The target was a DUF4242 domain-containing protein from Mesorhizobium.

Target sequence: MPRYVVERTFPDGLTVPITEVGADALGGVVMRNAEKGVTWVQSFVSLDKKHSFCIYDGPSPEAIRSAAHKNSLPVDKIMEVRVLDPYFYC

Starting minibinder sequence: SLRLVATFNAELTPRKARRLARFLKRRLGPSYRVFHYSDAPSASVMVFSIGRAIFYYIRPKDGRLQILSYTKDEREIEKLIRLVREFLR

Predicted complex (target, then binder):
Amino acid sequence: MPRYVVERTFPDGLTVPITEVGADALGGVVMRNAEKGVTWVQSFVSLDKKHSFCIYDGPSPEAIRSAAHKNSLPVDKIMEVRVLDPYFYC
Amino acid sequence: SLRLVATFNAELTPRKARRLARFLKRRLGPSYRVFHYSDAPSASVMVFSIGRAIFYYIRPKDGRLQILSYTKDEREIEKLIRLVREFLR
């Protein structure tokens, strides 16, 4: 399954409440991603919360963009990537 | 939206949330992702599956443990309920 990094900008800062409202929003994102064959792997968020680098597995960059659209999430850039991890021999 | 699918007469403390998350990770296997959040007064466990339409939110409410679900598959829901019941035994 191809892996992608999605770069995003949030001018007003990204906030995910640690509440039922936040859990509902995250659950919705997960379910809508699954409809497109997109799996959230991990995200990195800047300290000021205005930038994110979100890692997904998905079938194509079109699927990643479609999932972002369904979730009303901004997309600055989508890049297909390979994993380089000290634990792996790739 | 999230739907309430089970309530247990048990407290979900931060320590229990961590233990429950570890238990579910072991029992559900690598195709699931299990996270816990343990910042007082909040304690919760989130469960979702890689590439499947599965999401659960396990939370404390009124001194009881509740499972909320986006998952519509009743067999998956019953599987999670059985595992949580086993943990709380």

All structures and effects described here were computed, with each outcome judged at a predicted interface rather than measured.

The first step, I54F/F55W, was predicted to diminish binding. Both substitutions enlarged hydrophobic side chains on the binder's fourth strand. Neither the starting design nor the variant could be placed reliably on the target, so no contacts explained the difference. The starting design remained the running best.

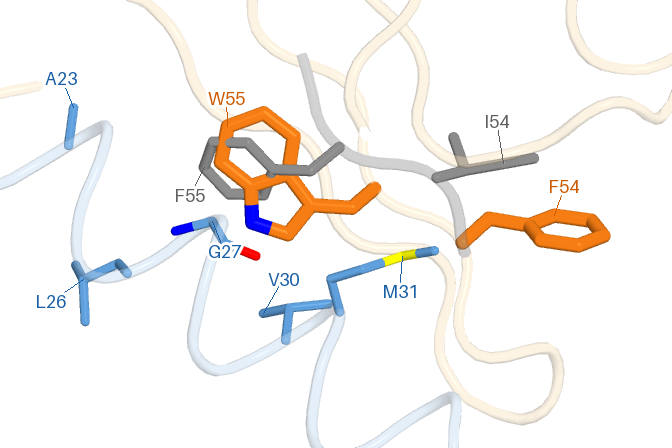
I54F/F55W is shown with target A23, L26, G27, V30 and M31, with old side chains in gray, new ones in orange and target residues in blue. In every panel, a dashed line is a polar contact in that particular model; the description keeps to bonds found in a majority of the models.

G51E also diminished predicted binding. It replaced a flexible glycine in a binder loop with a charged glutamate, which may have restricted the loop, but the binding mode was still unresolved and the substitution was dropped.

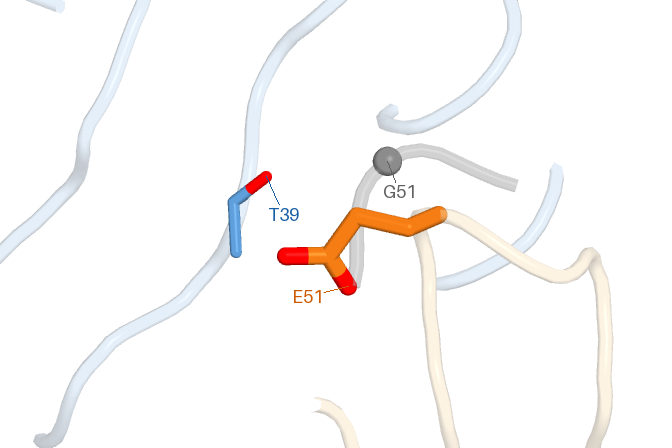
G51E is shown with target T39.

R59Y was predicted to boost binding greatly and became the running best. The binder now had a well-defined position, with Y59 on its fourth strand lying against I18 and T19 in a target loop. An aromatic ring offers a broad, uncharged face, which probably suited the isoleucine and the threonine methyl group better than a mobile, charged arginine did.

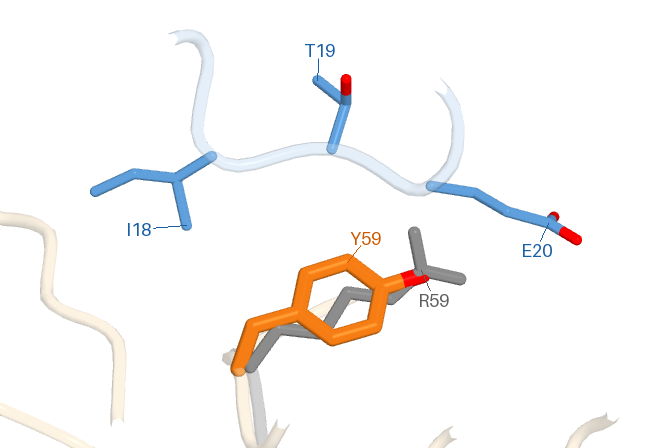
R59Y is shown with target I18, T19 and E20, with the old binder superimposed on the new pose.

A further boost in predicted binding came from A53N/Y70H, and both loop substitutions were carried forward. Binder Y70 had hydrogen-bonded to target D24, including its backbone, and rested on target G27, while binder A53 had no consistent partner. The new N53 and H70 each only grazed target M31. Elsewhere, binder Y57 gained packing against target L26, and binder I50 lost its contact with target A34. Better seating of the fourth strand may have outweighed the lost hydrogen bonds, but neither substitution could be credited alone.

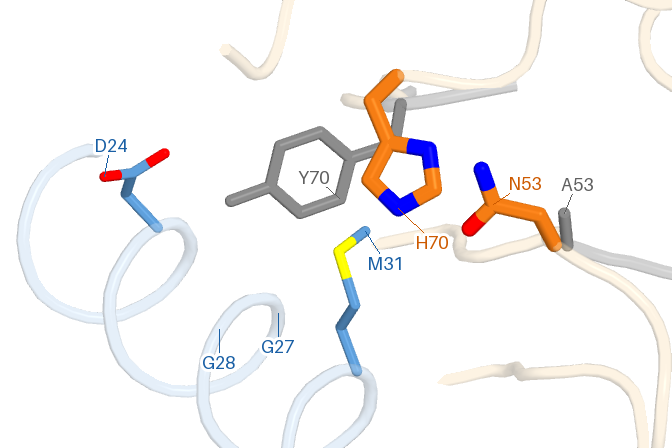
A53N/Y70H is shown with target D24, G27, G28 and M31.

Y57H was predicted to diminish binding sharply. On the binder's fourth strand, Y57 had covered the helical target residues A23 and L26, whereas the histidine variant had no reliable placement. The smaller, more polar ring was probably a poor match for these nonpolar side chains, and tyrosine was retained.

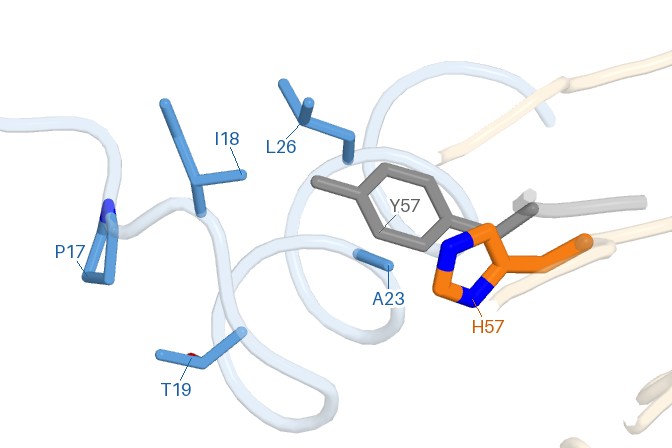
Y57H is shown with target P17, I18, T19, A23 and L26.

With S44I, modelled binding was again greatly diminished. S44, on the binder's third strand, had made only glancing contact with target I18, yet replacing it left the complex poorly defined. Although isoleucine is a chemically reasonable partner for I18, its branch next to the backbone may not have fitted the available space.

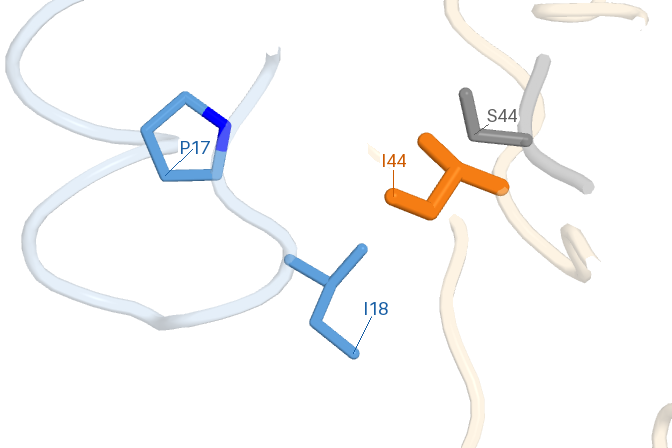
S44I is shown with target P17 and I18.

The pair D39E/M46V was predicted to diminish binding substantially and was not kept. Binder M46, on the third strand, had packed against target L26 and W40, but the shorter valine only brushed L26. On the second strand, binder D39 had lightly touched target I18 and K49, and E39 kept only a marginal contact with K49. Lost hydrophobic packing seemed the likelier cause, although this step did not separate the two substitutions.

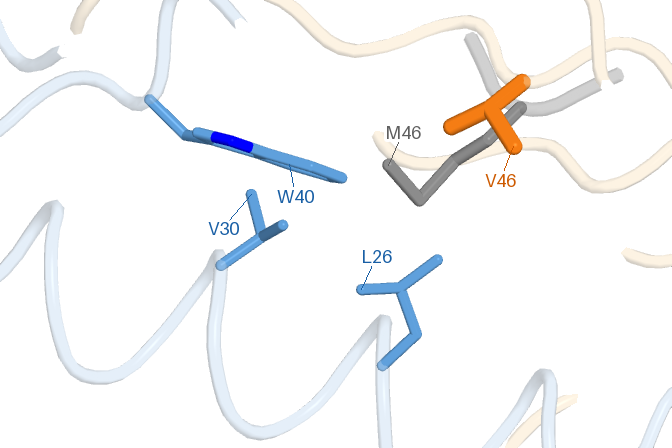
M46V is shown with target L26, V30 and W40.

D39E alone boosted predicted binding and joined the running best. In place of the aspartate's faint contacts, binder E39 formed a salt bridge with K49 in a target loop. The extra methylene group presumably brought the same negative charge within reach of the lysine. This result also pointed to M46V as the damaging substitution in the preceding pair.

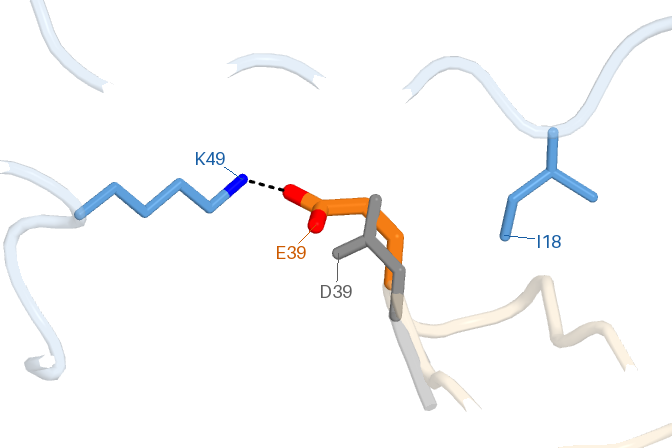
D39E is shown with target I18 and K49.

S44N was predicted to diminish binding by a wide margin. The serine's light contact with target I18 gave way to an uncertain binding mode. Asparagine's polar amide is a poor partner for an aliphatic side chain and, like isoleucine, it may have added too much bulk close to the binder's strand.

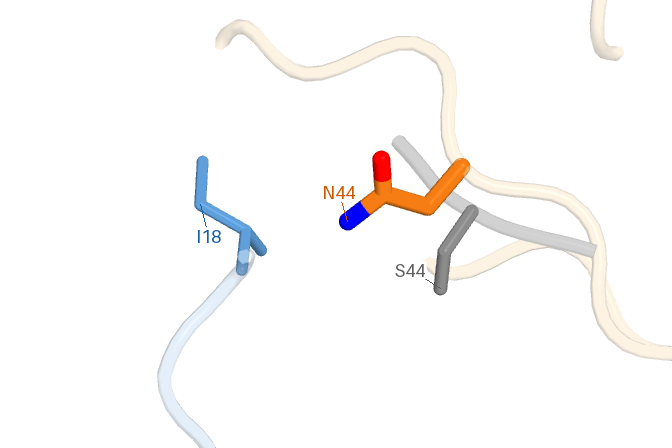
S44N is shown with target I18.

Predicted binding was strongly diminished by F35S/F48Y. Binder F35, on the second strand, had lain against target strand residues W40 and V41, while binder F48, on the third, had contacted target V30 and W40. The variant could not be positioned with confidence. Serine removed one ring from this hydrophobic patch and tyrosine added a hydroxyl that may have been costly to bury, so either could have been responsible.

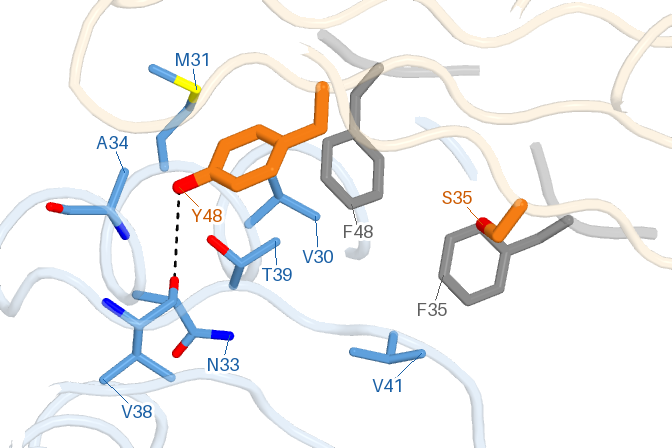
F35S/F48Y is shown with target residues including V30, M31, A34, T39 and V41.

Y57L was predicted to diminish binding severely. The tyrosine had packed against target A23 and L26, and with leucine no dependable complex emerged. Because leucine is itself nonpolar, the result suggested that hydrophobicity was insufficient here and that the reach, flat ring or hydroxyl of tyrosine mattered.

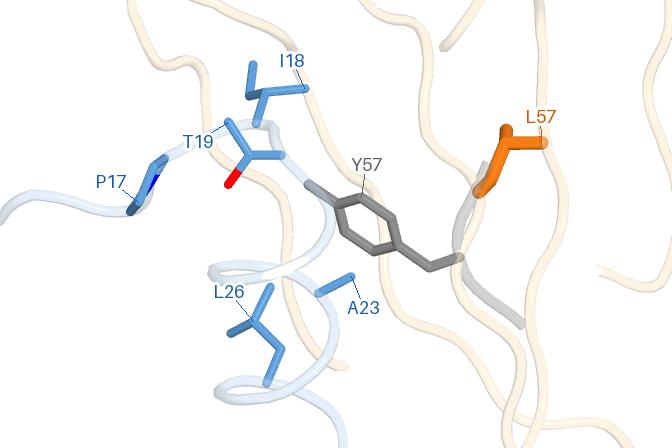
Y57L is shown with target P17, I18, T19, A23 and L26, with the variant superimposed on the earlier design's pose.

The next step, Y59M/L68R, greatly diminished computed binding. Binder M59 still contacted target I18 and T19, and R68, on the binder's fifth strand, kept the leucine's packing against target E20 while adding a salt bridge to it. Binder K61 also gained packing and a salt bridge with E20, binder H70 settled against target M31, and binder L2 lost contact with target D24. These mostly favorable-looking changes did not explain the outcome. Methionine may have replaced the ring imperfectly, or the new charge pairs may have repaid little of the cost of shedding water. Neither substitution was kept.

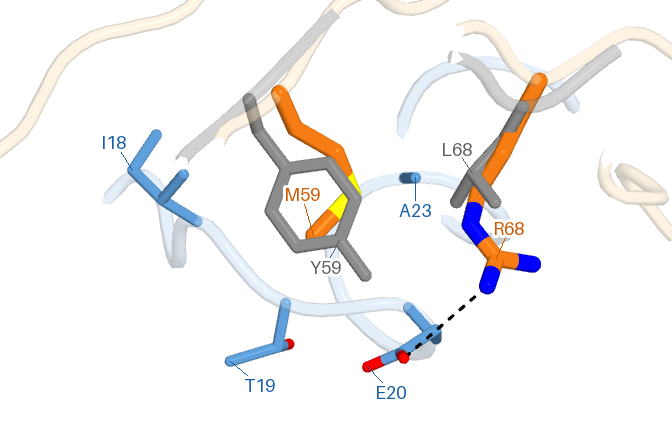
Y59M/L68R is shown with target I18, T19, E20 and A23.

Y59K was likewise predicted to diminish binding greatly. Without the ring that had rested on target I18 and T19, the binder's placement became uncertain. Lysine resembles the original arginine in being long, flexible and positively charged, which supported the inference that this target loop preferred an uncharged aromatic partner.

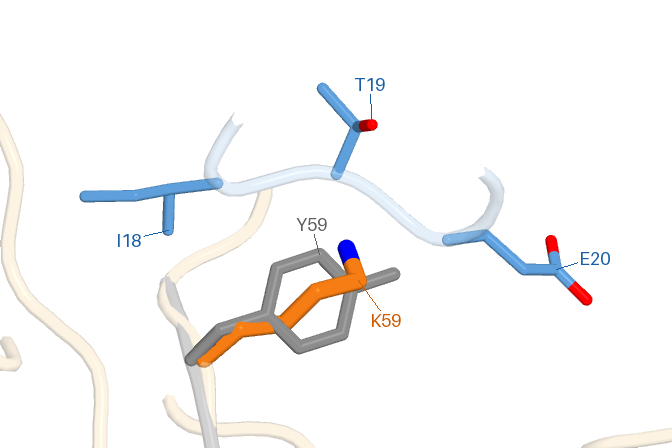
Y59K is shown with target I18, T19 and E20, with the variant overlaid on the earlier design's pose.

For Y37T, the prediction was much diminished binding. Y37 had reached from the binder's second strand to target I18, and the threonine variant had no well-defined pose. Threonine is generally well suited to strands, but it was probably too short to replace the ring at the interface.

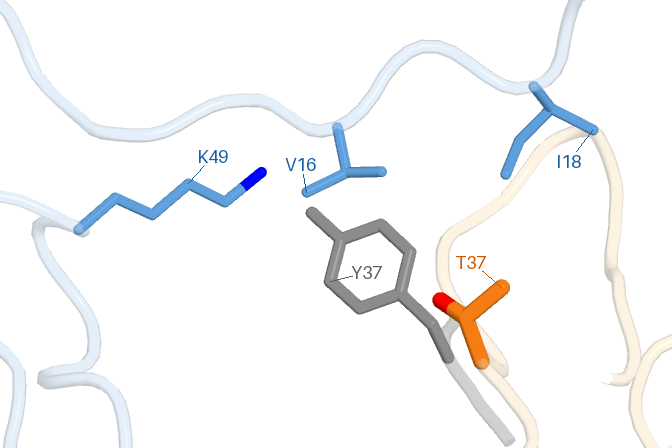
Y37T is shown with target V16, I18 and K49.

F48H/Y57R was predicted to diminish binding steeply. Binder F48 had packed against target V30 and W40, and binder Y57 against target A23 and L26. With a polar ring and a positive charge at these positions, no reliable arrangement was found. Both substitutions plausibly mismatched the nonpolar surface, although their individual effects were unresolved.

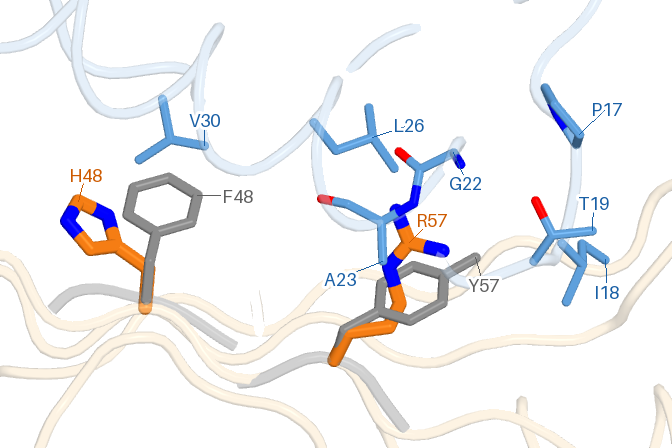
F48H/Y57R is shown with target residues including I18, A23, L26 and V30, with the variant overlaid on the earlier design's pose.

F35L/F55A also left modelled binding far below that of the running best. Binder F35 had contacted target W40 and V41, and binder F55 had spanned L26, G27 and V30 on the target helix. The variant lacked a trustworthy pose. A helical glycine leaves a shallow hollow that a ring can cover, and alanine was probably too small to do so, but the loss of the F35 ring may also have contributed.

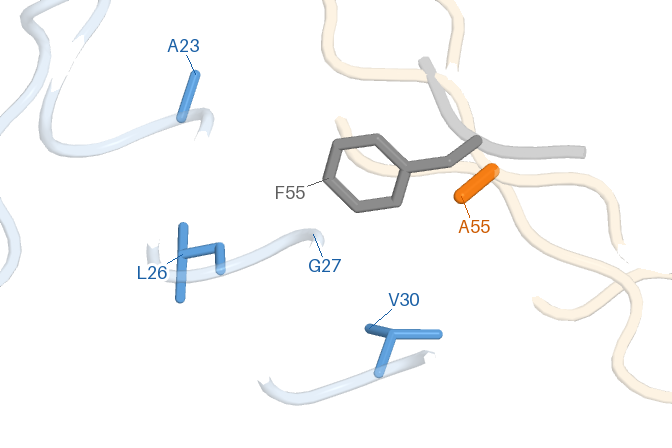
F55A is shown with target A23, L26, G27 and V30.

Y57E was predicted to diminish binding drastically. It put a carboxylate where the tyrosine had met target A23 and L26, and the binding mode was no longer defined. Histidine, leucine and glutamate had now each fared poorly as single substitutions, consistent with a need for a large aromatic side chain at binder position 57.

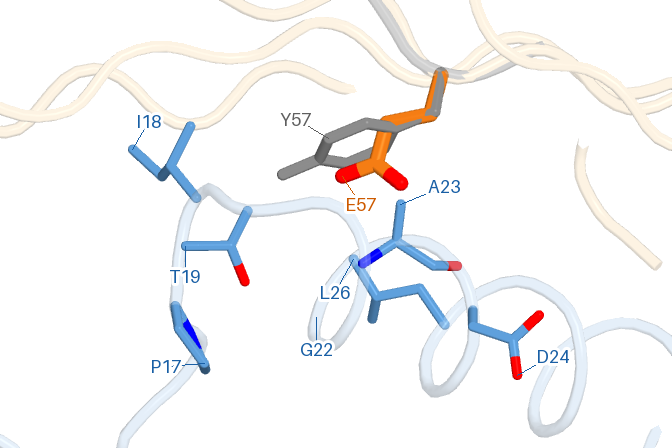
Y57E is shown with target residues including I18, A23, D24 and L26, with the variant superimposed on the earlier design's pose.

S44M boosted predicted binding and was carried forward. Where serine had only grazed target I18, binder M44 packed against it, and binder F35 gained a contact with target Q42. Methionine is nonpolar, unbranched and flexible, so it could plausibly extend to I18 without crowding its own strand. That would account for the contrast with isoleucine and asparagine, both of which are shorter and branched.

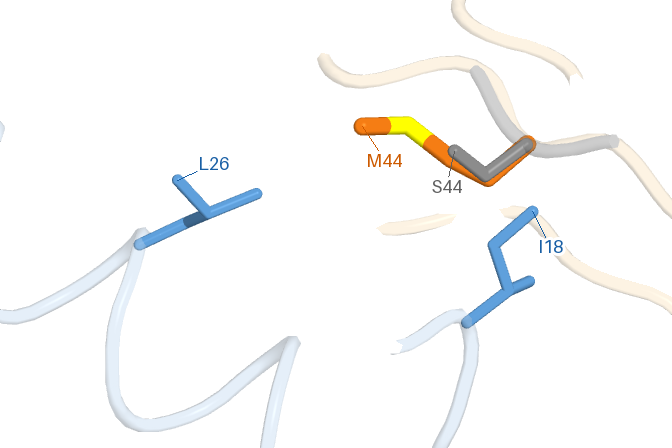
S44M is shown with target I18 and L26.

S42A/F55S was predicted to diminish binding heavily and was discarded. On the binder's third strand, A42 packed against target I18, which the serine had only brushed, but binder S55 retained none of the phenylalanine's contacts with target L26, G27 and V30. The binder shifted, bringing its F48 onto target G27 and its I50 onto target A34. Binder L2 left target A23, and binder R33 lost both a salt bridge with target D57 and its proximity to the like-charged target R3. Removal of the F55 ring was the more plausible cause, although neither substitution was tested alone.

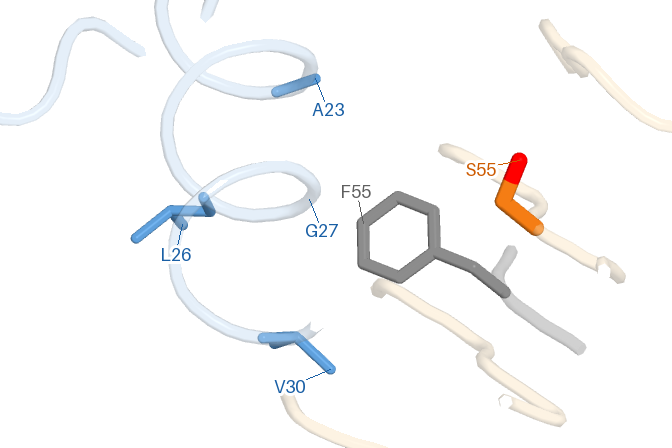
F55S is shown with target A23, L26, G27 and V30.

The best design overall carried D39E/S44M/A53N/R59Y/Y70H. Together these substitutions were predicted to boost binding greatly over the starting design, and the interface was modelled with confidence.

Final minibinder sequence: SLRLVATFNAELTPRKARRLARFLKRRLGPSYRVFHYSEAPSAMVMVFSIGRNIFYYIYPKDGRLQILSHTKDEREIEKLIRLVREFLR

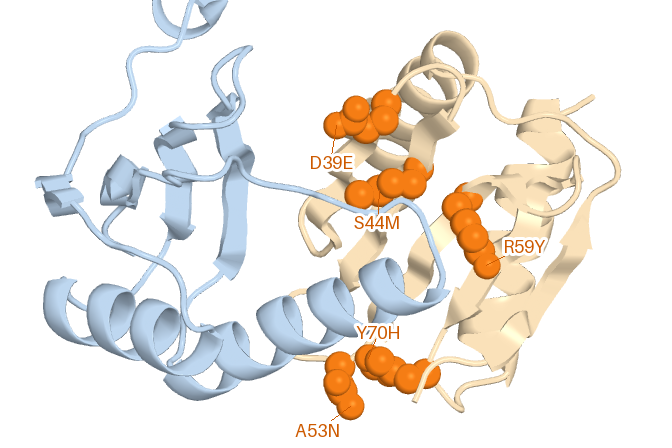
The whole final complex is shown with the target in pale blue, the binder in pale orange and the side chains that differ from the start as orange spheres.

For this target, the predictions favored a binder sheet presenting large aromatic and flexible nonpolar side chains. Target I18 was met by binder Y37, M44 and Y59, with Y37 also reaching target V16 and Y59 reaching target T19. Along the target helix, binder Y57 covered A23 and binder F55 covered L26, G27 and V30. Binder M46 and F48 linked that helix to target W40, and binder F35 lay across target W40, V41 and Q42. Around this core, binder L2 contacted target A23 and D24, and binder L68 contacted target E20. Salt bridges joined binder R33 to target D57 and binder E39 to target K49, where glutamate was favored over aspartate.

The clearest predicted preferences in the binder's core, from single substitutions, were for tyrosine at positions 37, 57 and 59 and for unbranched methionine at 44, with a matched comparison also supporting methionine at 46. Support for phenylalanine at 35, 48 and 55 came only from paired substitutions. The predictions disfavored shortening these side chains, making them more polar or charged, or placing short, branched residues at 44 or 46, and additional salt bridges to target E20 did not rescue a variant that lacked binder Y59.